Student: The target is a DUF3010 family protein from Thaumasiovibrio.

Target sequence: MKICAVEIKNHEAIVVLASMEQGMMAIHDCRVTAISIPVTHTSEDLEIFQTKFAKLMEDYQVENVVIGERISKGKLAAPGLSFKLEAAIQLITALNVNVLSFEDRKASLKRNPLKMKAKDVGLKPFQEDTFTTAFAFLNMK

Starting binder: MLSREERLRRAYAAVRRVYRILKAAGMEDERIYRVIDRLAEAISRENPSIRVFFVETEEDRLAQ

Structure prediction before any mutation:
């Protein structure tokens, strides 16, 4: 199964393309590390973000997306923009979009600890959380 | 002619077979992983659009 893992931080969706087959995890080349939206954004900017994300998925033949959960309430809550970007992705009808809960991520990593770092597979340091989300999701079965 | 995807699938199956053989032979895990990592590197070099690594599954652990 080939997926796009996403961690939304501030005004960007940080992406990793990955697949798992026969116990081999593959990190695929991607032309971008993140898709962003202007800090001061309009509804048109959200549409552009959605279109760019959908185009990226189409170009790499990805149908399955996993988004890491963020805190939605309280002082540690992610910004409202984070959830606008999540919704924009979820509304792309061609995609199967899953949100990886904190609980499911924790359980998956406990069962199968990740022993590789993002840099070991050609990813940037800021993609570490997204790499971990991809690994946790692909190993839930 | 085999597609790129089919050649990768066969290479992945071969890596898993090597893992099982070395495990059954009683080789220490650290040495096994060094061999497996070299095989994964070779696959990555032949397929520059991906980077692959071996993941020991729960099934592999229970089979021990």
């Amino acid at each position: 199964m080939k997926i796009c893992a996403v961690e939304i931080k501030n005004h960007e969706a940080i992406v990793v393309l990955a697949s798992m087959e026969q116990g081999m995890m593959a990190i695929h080349d991607c032309r971008v590390t993140a898709i962003s939206i202007p800090v001061t954004h309009t509804s048109e900017d959200l549409e552009i973000f959605q279109t760019k994300f959908a185009k990226l998925m189409e170009d790499y033949q990805v149908e399955n997306v996993v988004i890491g959960e963020r805190i939605s309430k309280g002082k540690l809550a992610a910004p409202g923009l984070s959830f606008k970007l999540e919704a924009a992705i979820q509304l792309i009808t061609a995609l199967n979009v899953n949100v990886l809960s904190f609980e499911d991520r924790k359980a998956s990593l406990k069962r199968n600890p990740l022993k590789m770092k993002a840099k070991d597979v050609g990813l940037k340091p800021f993609q570490e959380d997204t790499f971990t989300t991809a690994f946790a999701f692909l190993n839930m079965k | 002619m085999l597609s790129r995807e089919e050649r990768l699938r066969r290479a992945y199956a071969a890596v898993r077979r090597v893992y099982r053989i070395l495990k059954a032979a009683g080789m220490e895990d650290e040495r096994i992983y060094r061999v497996i990592d070299r095989l994964a590197e070779a696959i990555s070099r032949e397929n520059p659009s991906i980077r692959v690594f071996f993941v020991e599954t729960e099934e592999d652990r229970l089979a021990q």

Tutor: Every structure and binding outcome here is computed rather than measured.

Student: What does R16→Q/I50→S do to the binder?

Tutor: It ranks far worse than the start. On the first helix, Q16 keeps a hydrogen bond to target Q22's backbone, and on the strand, S50 still meets target H28. Small, polar serine probably covers that histidine less well than isoleucine, though either change could be responsible.

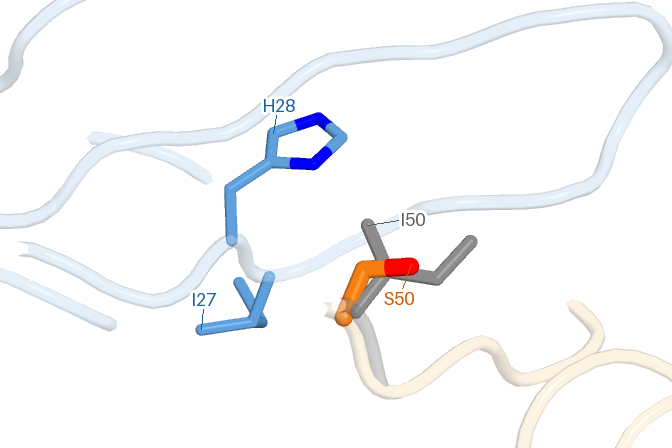
I50→S near target I27 and H28, with the old side chain gray, the new orange and target residues blue. Only one of the repeated predictions is pictured each time, with dashes for its possible hydrogen bonds; only those that persist from model to model count as bonds in the text.

Student: And R51→A?

Tutor: It is computed to be unfavorable. Alanine preserves the strand's backbone pairing with target I27 and its contact with target V121. Elsewhere, binder R9 loses its salt bridge to target E21, but the local contacts offer no explanation.

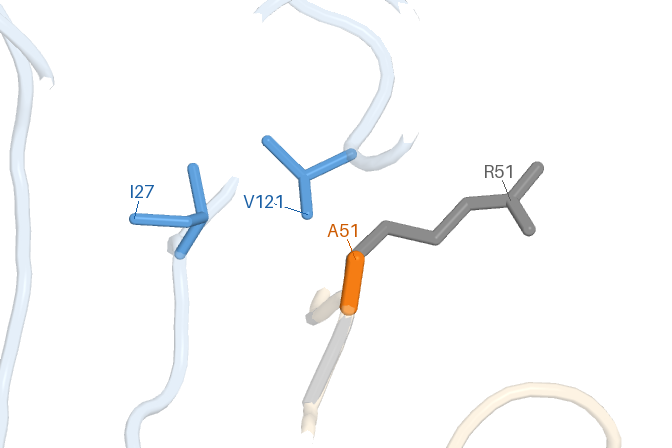
R51→A beside target I27 and V121.

Student: How about P48→Y/I50→Y?

Tutor: That is predicted to be very damaging. Loop residue P48 only grazes target D29, while I50 rests against target H28. Two bulky rings may crowd this spot, but the variant cannot be placed reliably.

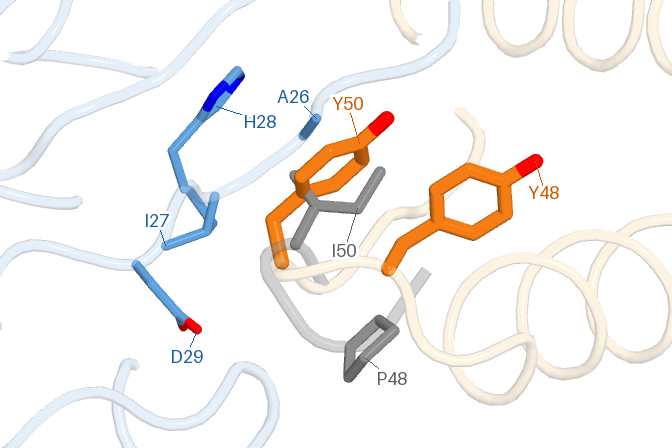
P48→Y/I50→Y near target A26, I27, H28 and D29.

Student: What happens with Y12→F/P48→S/F53→Y?

Tutor: The predicted effect is strongly negative. Binder F53 sits among hydrophobic target residues M25, M116, V121, F131 and F135. Tyrosine keeps the backbone pairing but trades packing against M25 and both phenylalanines for target I27, suggesting its hydroxyl fits poorly. Binder F12 also loses target Q22, so the cause may be shared.

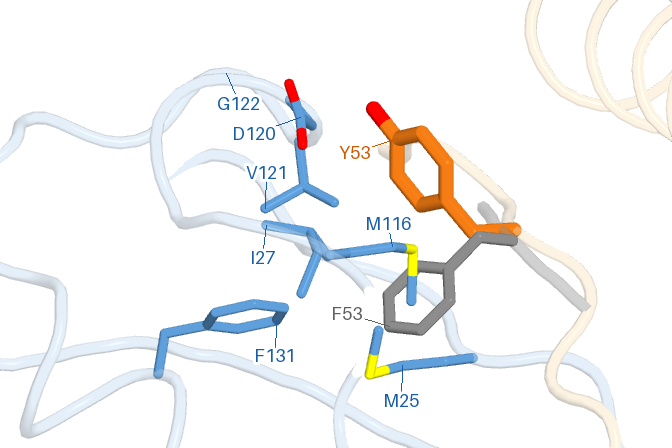
F53→Y among target M25, I27, M116, V121 and F131.

Student: And A13→N?

Tutor: It comes out behind in the prediction. A13, on the first helix, makes a backbone hydrogen bond to target Q22, which asparagine hardly contacts. The larger side chain may hinder a close approach.

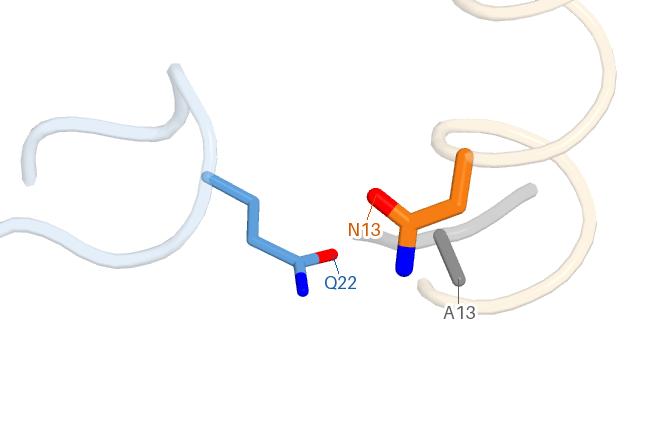
A13→N beside target Q22.

Student: What about Y12→I/S49→H?

Tutor: This design ranks far worse. In the loop, H49 adds packing and a hydrogen bond with target D29. However, I12 keeps target E21 and M24 while losing Q22, perhaps because it lacks the ring's reach. Neither change is tested separately.

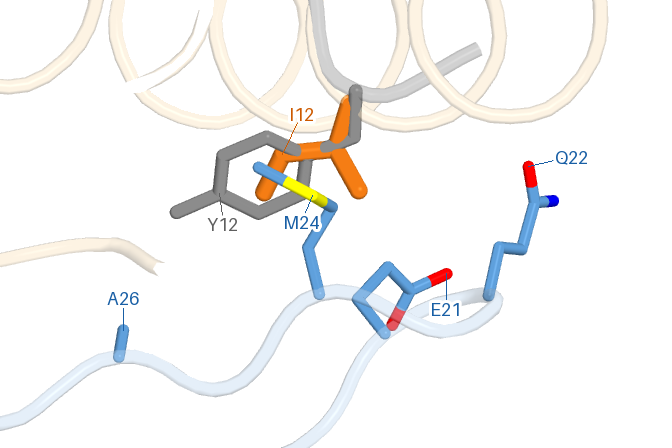
Y12→I near target E21, Q22 and M24.

Student: How does V15→A fare?

Tutor: It is computed to be unfavorable. Valine reaches from the first helix to target M24, whereas alanine makes no lasting contact. Binder Y12 and A13 also lose target Q22, so the helix may settle differently.

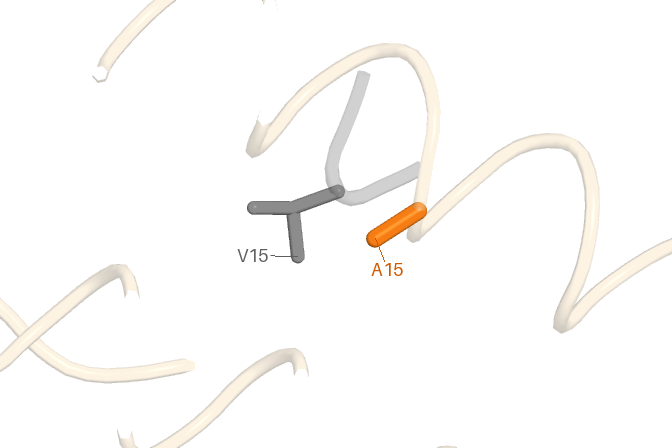
V15→A, with the old binder overlaid on the new pose.

Student: And I32→T?

Tutor: It is predicted to be advantageous and replaces the start as the baseline. Neither residue at this second-helix position consistently touches the target, and binder E58 stops packing against target R111, so the contacts don't explain the gain.

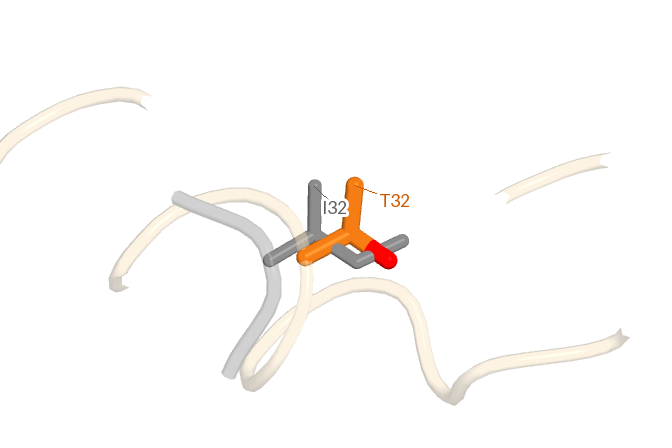
I32→T, with no target residue close enough to show.

Student: What does R9→Y/R16→H do?

Tutor: It comes out far behind the new baseline in the prediction. Y9 exchanges the salt bridge with target E21 for contact with target M24, and H16 loses the hydrogen bond to target Q22. The rings seem poor substitutes for these arginines' polar contacts.

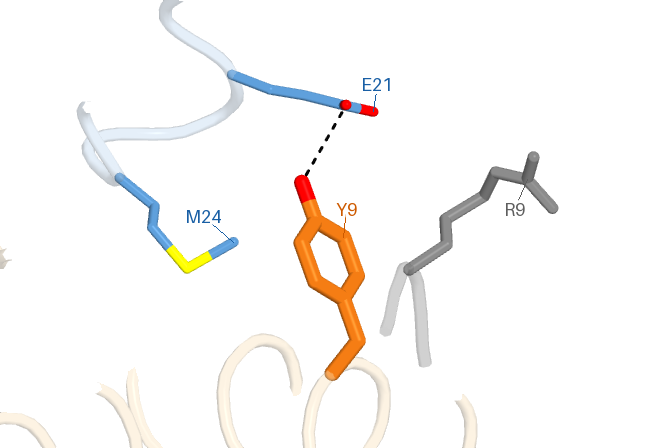
R9→Y near target E21 and M24, with the old binder overlaid on the new pose.

Student: And I43→V/V52→N/E58→L?

Tutor: The predicted effect is strongly negative, and no dependable arrangement emerges. In the baseline, strand residue V52 lies against target M24 and A26, where polar asparagine is plausibly a poor match. The two helix changes may contribute too.

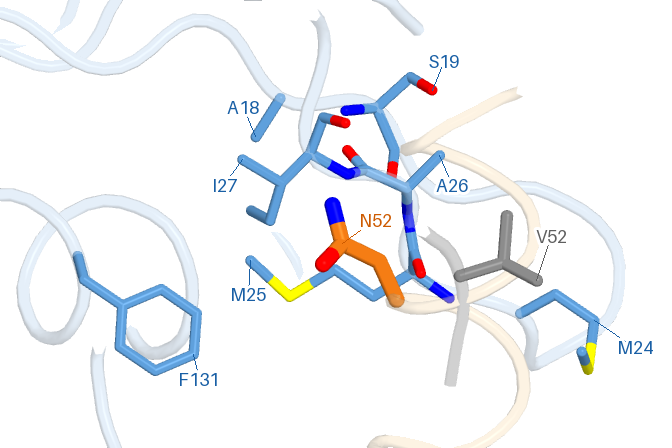
V52→N near target M24, M25 and A26, with the variant overlaid on the earlier pose.

Student: How about S49→Y/E58→T?

Tutor: It ranks far worse. Y49 keeps its backbone pairing with target D29 and adds packing. On the third helix, T58 swaps a backbone hydrogen bond with target N112 for contacts with target R111. Binder R16 loses its bond to target Q22, but the size of the drop is hard to explain.

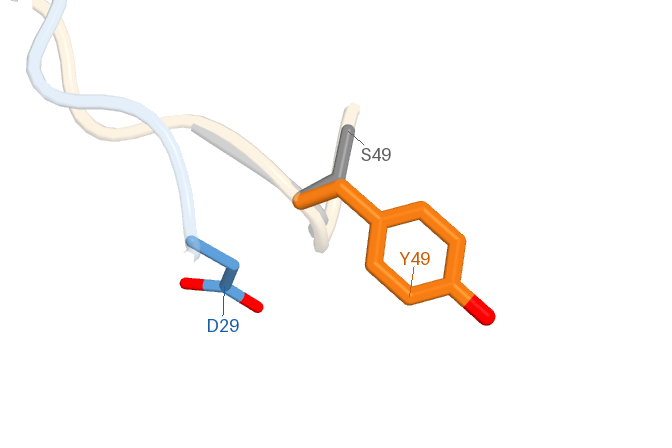
S49→Y beside target D29.

Student: What about R9→M/P48→D/E58→Q?

Tutor: That is predicted to be very damaging. M9 contacts target M24 but cannot form the salt bridge with target E21, and D48 may be repelled by target D29. Q58 keeps the bond to target N112 and adds contact with target R111. No single cause is isolated.

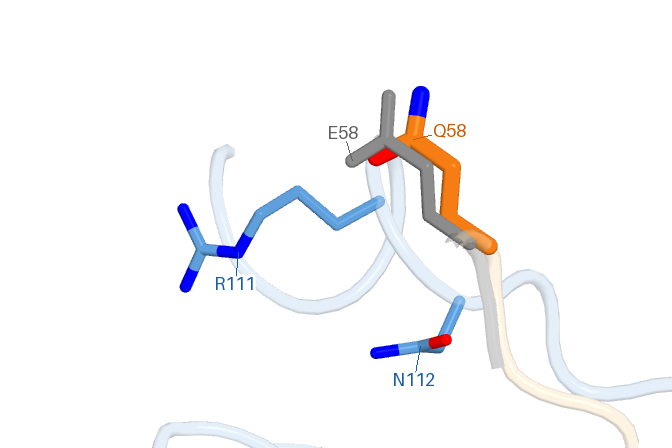
E58→Q beside target R111 and N112.

Student: And R4→K/R51→K?

Tutor: It is computed to be favorable, and both changes join the baseline. Position 4, on the first helix, makes no lasting target contact, while K51 retains arginine's contacts with target I27 and V121. Given alanine's result, a long, positive side chain may suit position 51, but the gain itself is unexplained.

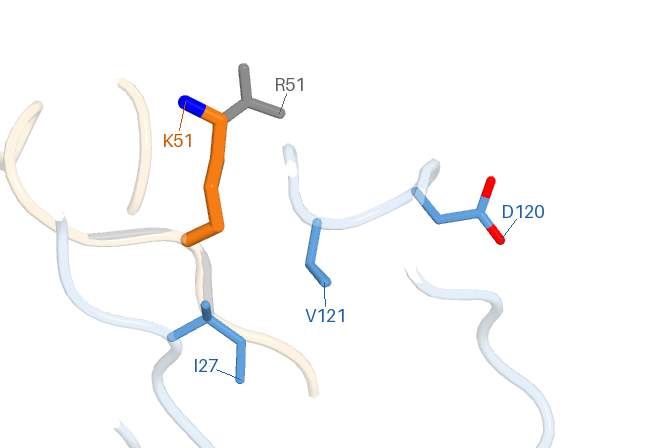
R51→K near target I27, D120 and V121.

Student: What happens with I50→V?

Tutor: The predicted effect is negative. In this baseline, I50 spans target A26 and H28. Valine, one carbon smaller, reaches only H28, suggesting that size matters here as well as hydrophobicity.

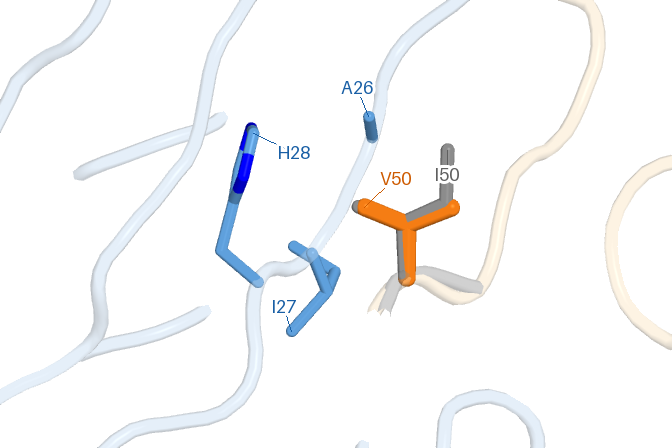
I50→V near target A26, I27 and H28.

Student: And Y12→N/A40→P/K51→R?

Tutor: It ranks far worse, with no trustworthy placement on the target. N12 removes the ring that lies against target E21, Q22 and M24, proline may disrupt the second helix, and R51 restores the starting residue. Their effects cannot be separated.

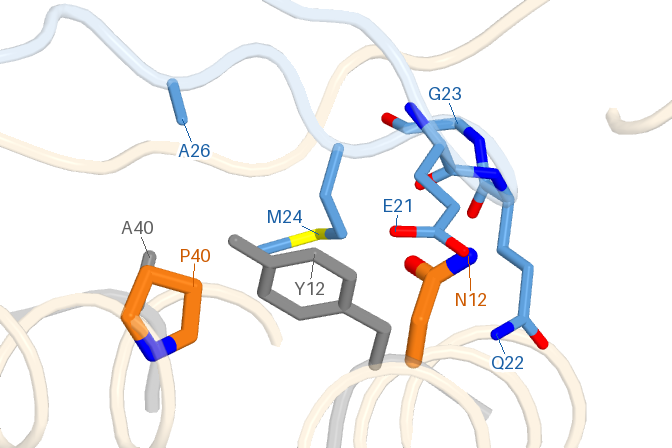
Y12→N/A40→P near target E21, Q22 and M24, with the variant overlaid on the earlier pose.

Student: How does V15→A/R20→D/E59→A fare?

Tutor: It comes out ahead in the prediction and becomes the baseline. A15 only brushes target M24, but binder I36 and A40 now pack there, perhaps compensating. Binder R16 switches from hydrogen bonding to packing with target Q22, while positions 20 and 59 make no consistent contact. Since V15→A alone ranks worse on the starting binder, its effect may depend on the other changes or be outweighed by them.

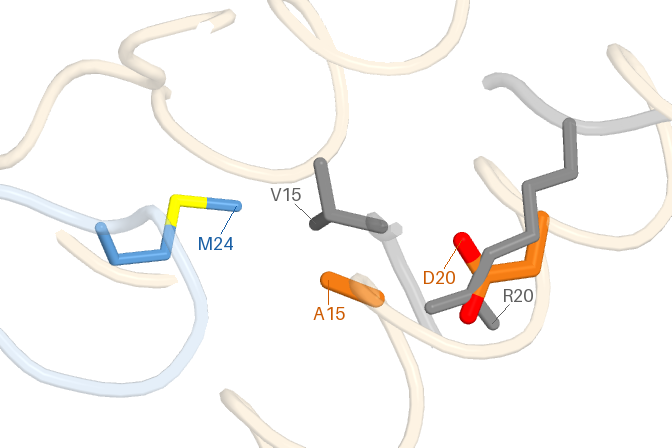
V15→A/R20→D, with no target residue close enough to show.

Student: Which design is best overall?

Tutor: The one carrying R4→K/V15→A/R20→D/I32→T/R51→K/E59→A, which ranks far better than the start and has a confidently predicted interface.

Its sequence: MLSKEERLRRAYAAARRVYDILKAAGMEDERTYRVIDRLAEAISRENPSIKVFFVETEADRLAQ

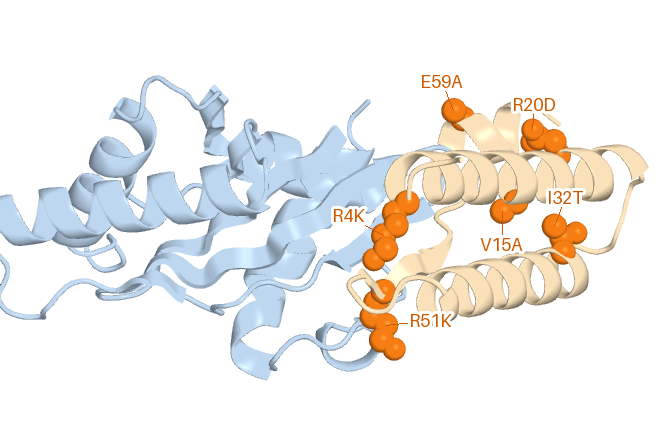
The final complex, with the target pale blue, the binder pale orange and changed side chains as orange spheres.

Student: So what does this target want from a binder?

Tutor: The predictions favor an extended segment that pairs with the target's strand, joining the backbones of binder S49, K51, F53 and V55 to target D29, I27, M25 and G23. Hydrophobic side chains support it: I50 against target A26 and H28, V52 against target M24 and A26, V55 against target M20 and F135, and F53 in the patch around target F131. Position 51 appears to prefer a long, positive residue.

They also favor helices that cover target E21, Q22 and M24, using aromatic Y12, small A13, long R16 and nonpolar I36 and A40. The best design keeps R9 too, along with E58 and R61 beside target R111 and N112.

Single changes argue against shortening binder positions 50 and 51 or putting asparagine at 13. Less certainly, combined changes argue against added polarity at 50, 52 or 53, rings at 48 to 50, proline in the second helix, and replacing R9, Y12 or R16.